The target is a cupin domain-containing protein from Histomonas meleagridis.

Target sequence: MSIKTISEGSNYTAINVGPASGISDYVLEAHGQKMQGKVFIQNALHLTGSEISYGSIPPGAQFPFFHSHKENEEVYIVIKGKGEYQVDDNVFPIEEGSVIRVGTGASRCYKNTGTEPLVIICIQTIENKEPLKTGHDAEFLQTEPKFTK

Starting binder: QTEEEFLQEALDELDPNDPNYAQNRVLLKGLFKFFRDFFEANPNATLEEAGSYAFQPVYEAFPKESEESDKLFKRFKKIVKIVAKAFKKILAQQ

Folding the sequences together gives this model.
Amino acid sequence: MSIKTISEGSNYTAINVGPASGISDYVLEAHGQKMQGKVFIQNALHLTGSEISYGSIPPGAQFPFFHSHKENEEVYIVIKGKGEYQVDDNVFPIEEGSVIRVGTGASRCYKNTGTEPLVIICIQTIENKEPLKTGHDAEFLQTEPKFTK
Amino acid sequence: QTEEEFLQEALDELDPNDPNYAQNRVLLKGLFKFFRDFFEANPNATLEEAGSYAFQPVYEAFPKESEESDKLFKRFKKIVKIVAKAFKKILAQQ
């Protein structure tokens, strides 16, 4: 299983990682070790502000330890399956459509409590002191649409 | 032999003079629980599959390769091997 490049130019990259059901077929090799069910996409996309991954956790699996980050906040997006998520001492259910933000310093861990793979997107970015102000970032353009369907 | 006896045998393989001994015990206990839960939910899975999934959280916690992450991966890999050896025995007696 590998990342498919759909289209690329000097200012964009489009990829496809496949369906959520296929994430378990990815094998990441790092530090001389194979890691099943994980794929990072930041290098394929040439990202400069975030690191993004897909992970597939088999039924019954619970990660063996809690961890925290000093500088990164993380957003977890559940795209398939169900389970439980724990932040510090707070436990709550997660399912397809769940979105969890975990700030710096907080401990986190999760478990697949279902019978299907639990597939989660993890987005890591530097935690800022204030929310981003994006109200002035956009402008309207008169680019001619070229859609074919 | 009981699961707790296998866990104690695995813990006894750790070097008590290792500066990370206390943390290694915590990691081993967590990995032992991971393998147990994994095989309960996936009875036909292999030890290689269990070991491969065990590394996901380390890479999530330390996604950038560095000299420090290399040392952590080596230490974690050693502990995974100890736990996998224990589970080879557990699965064989079932």

All structures and binding changes here are a model's predictions, not experimental observations.

## K33A+E65N

Q: Forgive the basic question, but what does K33A+E65N do to predicted affinity?

A: Leaves it about the same. In binder helix 2, Ala33 gives up lysine's hydrogen bond to target Gln62 but escapes the like charge of target Lys111. Binder loop residue Asn65 still touches target His31 and adds a hydrogen bond to it. Gains and losses may cancel, and the starting binder remains the template.

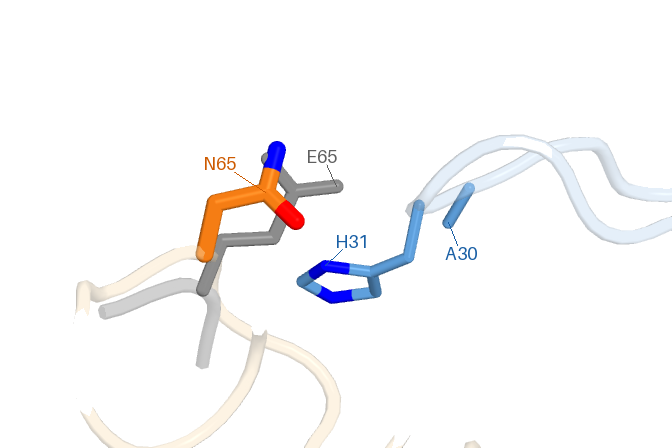
E65N beside target Ala30 and His31, with the old side chain gray, the new one orange and target residues blue. These views use one predicted model apiece and draw its polar contacts as dashes; the text goes by what most predictions agree on, which may be fewer bonds.

## Y59K

Q: Does Y59K reduce the binder's predicted affinity?

A: No, predicted affinity rises sharply. Tyr59, in binder helix 3, lies against target Leu28, Ala30, Met35 and Phe40, and lysine's long carbon chain keeps all but Ala30. Binder Glu60 gains contact with target Phe63 and Cys122, so perhaps the slimmer side chain lets the helix settle better. This becomes the template.

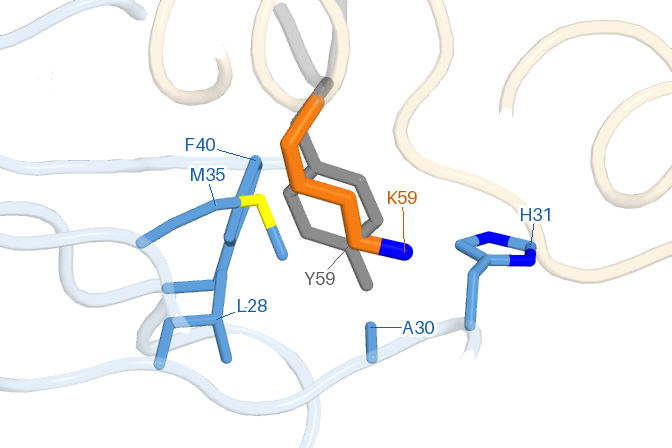
Y59K among target Leu28, Ala30, His31, Met35 and Phe40.

## F55L

Q: Weaker or stronger in the model: the binder with F55L?

A: Weaker. Leucine reaches the same target residues from helix 3, Gln33 and Met35, though it may cover them less well than a flat ring. Binder Lys64 also loses its salt bridge to target Glu51. The template keeps Phe55.

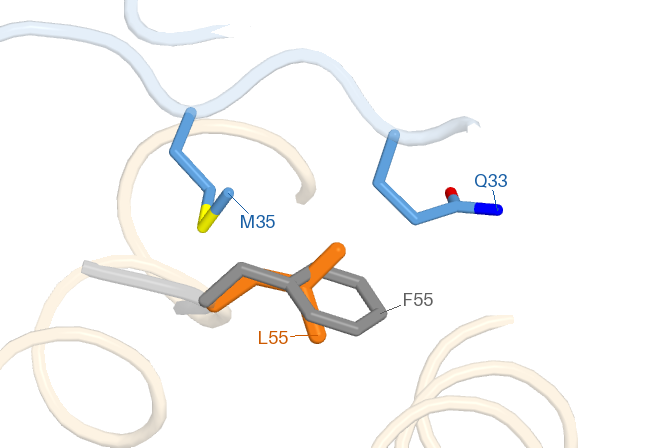
F55L next to target Gln33 and Met35.

## P63A

Q: Assume P63A is introduced. Is binding predicted to drop?

A: Yes, it's predicted to drop steeply. Pro63, in the binder loop after helix 3, rests on target Phe40 and Glu51, whereas alanine only grazes Glu51. The neighboring Lys64 loses its salt bridge to that glutamate too. Proline's rigid ring probably both supplies contact and shapes the loop, and it stays.

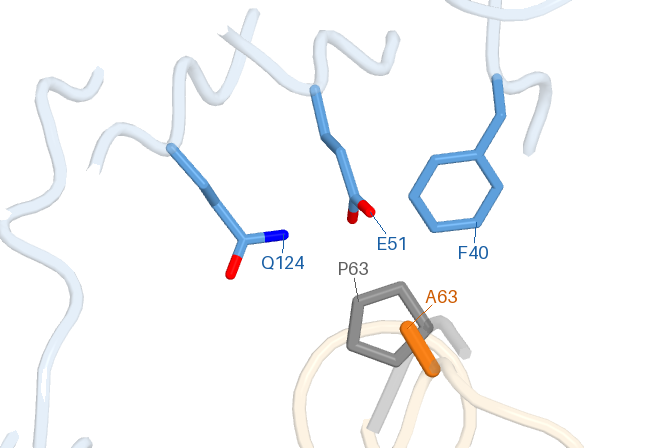
P63A with target Phe40, Glu51 and Gln124.

## L31I+Q56I

Q: What does L31I+Q56I do to predicted affinity?

A: Reduces it greatly. In binder helix 2, Ile31 preserves the contact with target Pro64. In helix 3, Gln56 hydrogen-bonds to the backbone of target Gln36, Gly37 and Ser56, which isoleucine cannot do, although it touches target Lys38 and Phe63. Those lost bonds are the likelier cause, but the mutations aren't tested separately. Neither is kept.

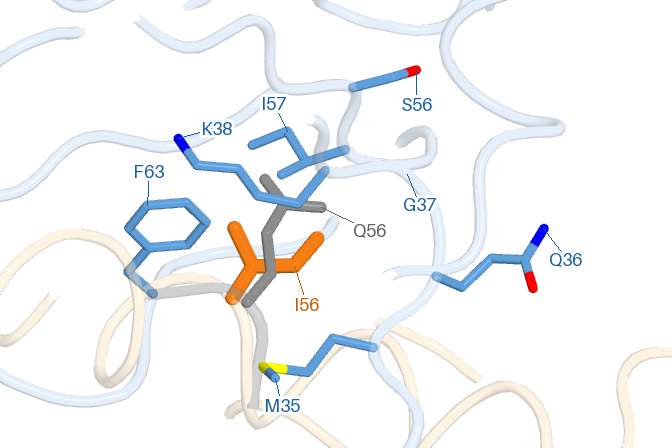
Q56I among target Met35, Gln36, Gly37, Lys38, Ser56, Ile57 and Phe63.

## A61V+F76L

Q: Does A61V+F76L lower modelled affinity?

A: Yes, modelled affinity falls a long way. Both mutations withdraw from target Phe65. Ala61 in binder helix 3 touches it and target His67, while valine retains only His67. In helix 4, leucine loses the contact Phe76 makes with it. Either loss could matter, and the template is unchanged.

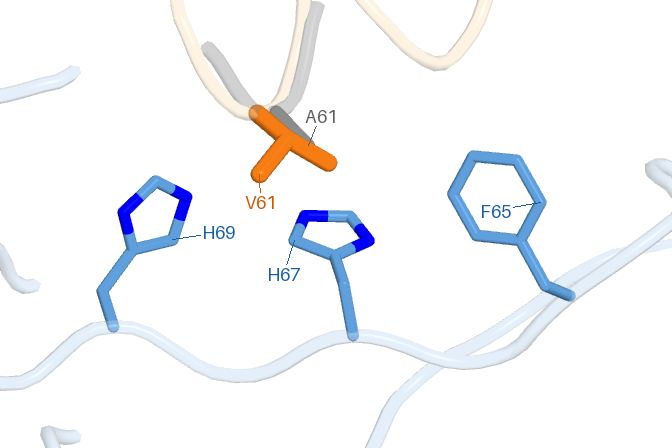
A61V near target Phe65, His67 and His69.

## L27M+F73Y

Q: Weaker or stronger, as predicted: the binder with L27M+F73Y?

A: Much weaker. Leu27 in binder helix 2 leans on target Phe65, but flexible methionine finds no lasting partner, and binder Ala61 also leaves that ring. In helix 4, Tyr73 keeps phenylalanine's contacts with target His31 and Met35. Uncovering Phe65 is again a plausible cause, though the added hydroxyl could contribute. Both mutations are dropped.

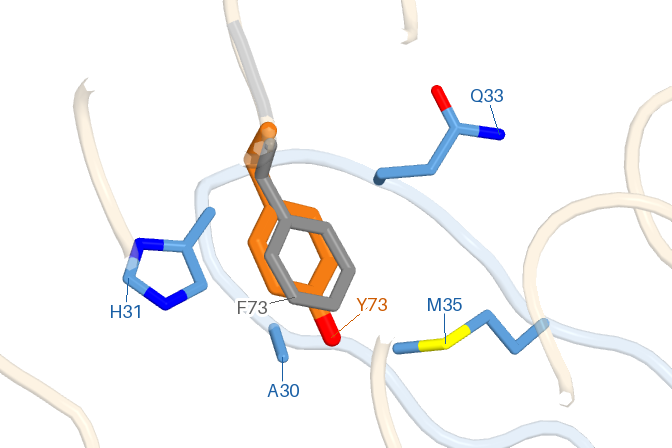
F73Y beside target Ala30, His31, Gln33 and Met35.

## D37G

Q: Suppose D37G is introduced. Is binding predicted to fall?

A: No, it's predicted to rise. Asp37 in binder helix 2 forms a salt bridge with target Lys111, while glycine just brushes target Pro59, Gly60 and Ala61. Removing the side chain may ease the approach to this loop, but the contacts don't clearly explain the gain. The template takes on D37G.

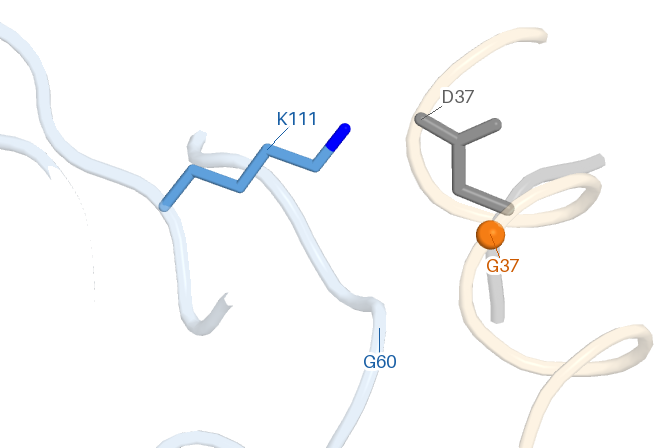
D37G with target Gly60 and Lys111.

## A41G+P63A

Q: What happens to computed affinity with A41G+P63A?

A: It decreases. Gly41 in binder helix 2 lacks the methyl group that sits against target Pro59. Binder Ala63 does reach target Phe40 this time, yet the salt bridge from binder Lys64 to target Glu51 disappears again. P63A alone hurt an earlier template, so A41G's share is unclear. Neither carries forward.

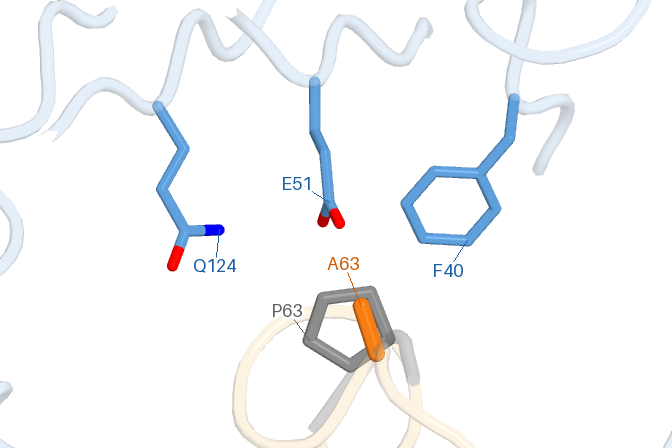
P63A near target Phe40, Glu51 and Gln124.

## Q56H

Q: Does Q56H reduce predicted affinity?

A: Yes, predicted affinity decreases. Histidine touches target Gly37, Lys38, Ile57 and Phe63, but of glutamine's hydrogen bonds to the target backbone it keeps only the one to Gln36. Binder Ser52 also loses its bonds to the backbone of target Lys34 and Gln36. Extra packing apparently can't replace this polar network, so Gln56 stays.

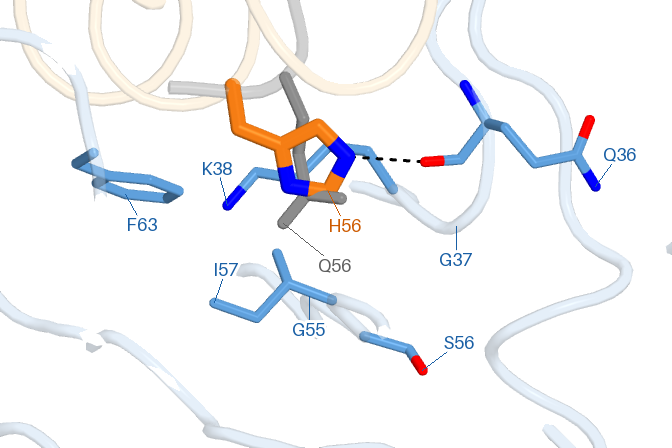
Q56H among target Gln36, Gly37, Lys38, Gly55, Ser56, Ile57 and Phe63.

## L31M+P63E

Q: Weaker or stronger in the prediction: the binder with L31M+P63E?

A: Weaker. The binder shifts on the target, and its residue 31 trades target Pro64 for Phe65. Binder Glu63 still touches target Phe40 and adds a hydrogen bond to target Gln42, but binder Ser52 loses its bonds to the target backbone. Either mutation might drive the shift, and the template stands.

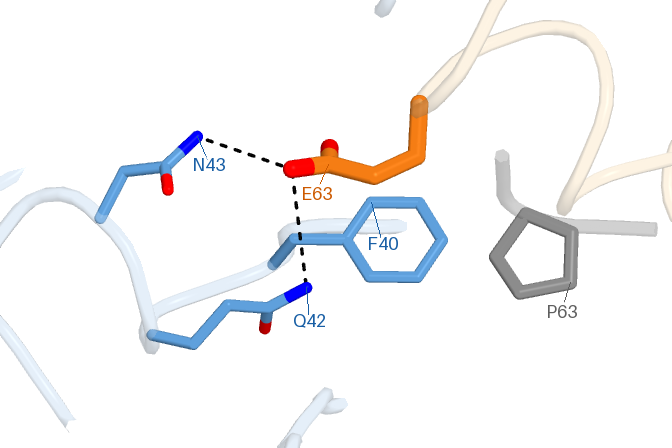
P63E with target Phe40, Gln42 and Asn43, the old binder laid onto the new pose.

## F38L+P57F

Q: Assume F38L+P57F is introduced. Is binding predicted to drop?

A: No, it's predicted to improve. In binder helix 2, Leu38 maintains the contact with target Pro58. In helix 3, Pro57 meets target Phe63, Pro64 and Phe65, and the larger phenylalanine gives up Phe65 while adding target Ile57, Gln62 and Tyr110. Filling this largely nonpolar patch probably helps, though the gain belongs to the pair. Both join the template.

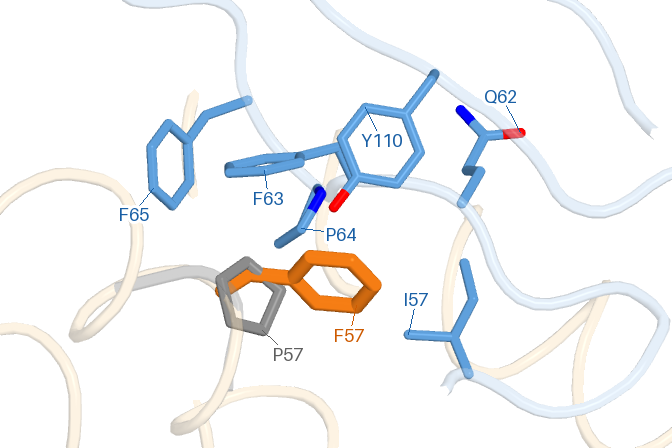
P57F among target Ile57, Gln62, Phe63, Pro64, Phe65 and Tyr110.

## V58A

Q: Another simple one: what does V58A do to predicted affinity?

A: Raises it. Val58 in binder helix 3 presses on target Phe65, which alanine hardly reaches. Its binder neighbors gain instead: Phe57 meets target Ala61, Ala61 meets target Phe63, and Phe62 meets target Phe65. The smaller side chain may let them close in, and alanine also suits a helix better. This is the new template.

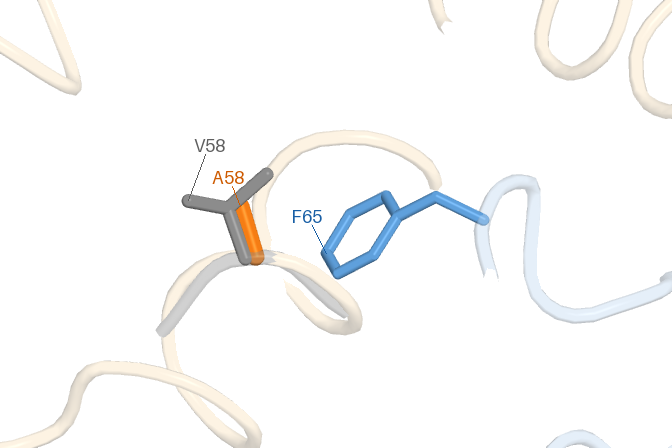
V58A beside target Phe65.

## K33S+Y53L

Q: Does K33S+Y53L lower computed affinity?

A: Yes, computed affinity goes down. Binder Ser33 loses only a glancing contact with target Gln62. In helix 3, Tyr53 spans target Gln36 and Pro58, while leucine reaches just Pro58, and binder Leu38 slips off that proline. The missing aromatic ring seems the likelier cause. Neither mutation is kept.

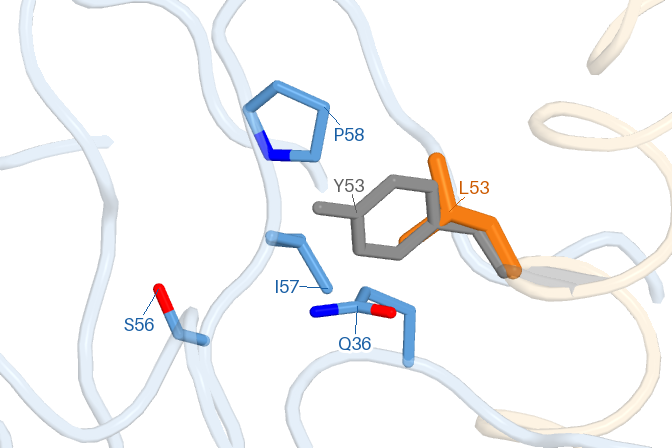
Y53L with target Gln36, Ser56, Ile57 and Pro58.

## N42I+A58D

Q: Weaker or stronger in the model: the binder with N42I+A58D?

A: Far weaker. Asn42, in the binder loop after helix 2, hydrogen-bonds to the backbone of target Pro59, and isoleucine swaps this for contact with target Pro58. Binder Asp58 puts a charge near target Phe65 and His31 while scarcely touching either. The lost bond and a poorly accommodated charge could each be costly. The template stays as it is.

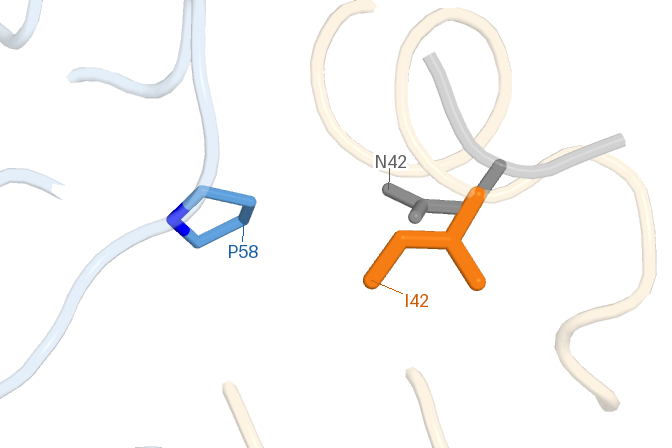
N42I beside target Pro58, the old binder laid onto the new pose.

## K64G

Q: Suppose K64G is introduced. Is binding predicted to drop?

A: No, it's predicted to stay about level. Binder loop residue Lys64 loses its packing and salt bridge with target Glu51, and glycine only skims target His31. The bridge therefore looks dispensable here, and its loss alone may not explain the earlier declines with F55L or P63A. The template retains Lys64.

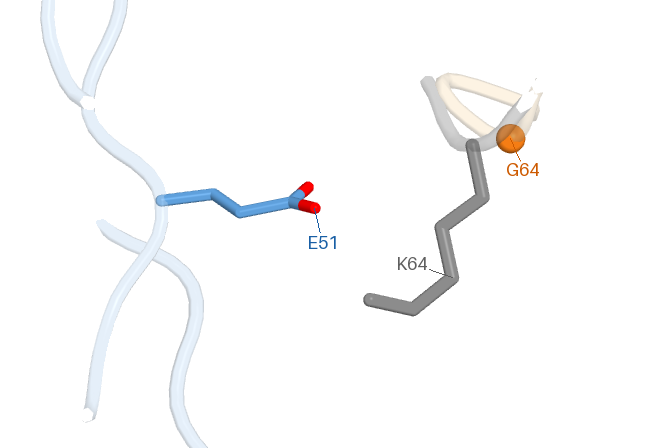
K64G next to target Glu51.

## The resulting binder

The best design carries D37G+F38L+P57F+V58A+Y59K. It is predicted to bind far better than the starting binder, with a confidently modelled interface.

Final binder: QTEEEFLQEALDELDPNDPNYAQNRVLLKGLFKFFRGLFEANPNATLEEAGSYAFQFAKEAFPKESEESDKLFKRFKKIVKIVAKAFKKILAQQ

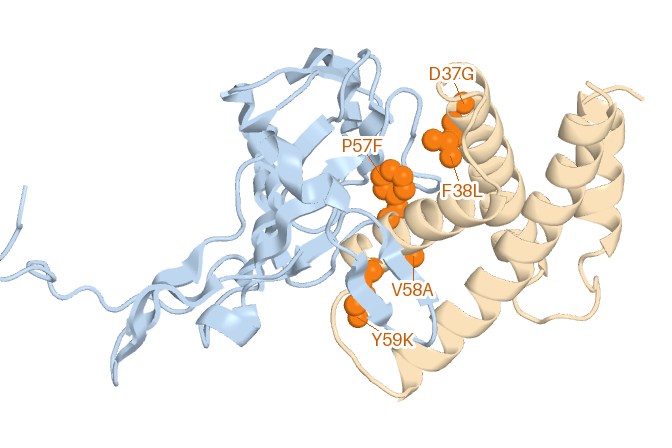
The whole final complex, with the target pale blue, the binder pale orange and side chains that differ from the start as orange spheres.

## What this target wants

The predictions favor an interface centered on binder helix 3. Gln56 supplies hydrogen bonds to the target backbone that neither isoleucine nor histidine reproduces. Aromatic rings are favored at binder positions 53, 55 and 57, with the clearest evidence at 55, since the others changed in pairs. Position 58 prefers alanine to valine, and 59 prefers lysine to tyrosine. Binder Glu60, never mutated, pairs with target Lys38 and Tyr110.

Around this core, the models favor keeping target Phe65 covered by binder Leu27, Ala61 and Phe76. They also favor binder Pro63 against target Phe40, and binder Gly37, Ala41 and Asn42 along the target loop around Pro59.

The changes to avoid, on these predictions, are trading hydrogen bonds to the target backbone for extra packing, replacing Pro63 and, less certainly, placing a charge at binder position 58. Salt bridges deserve no automatic protection: predicted binding holds without the one from binder Lys64 and improves when Asp37 becomes glycine.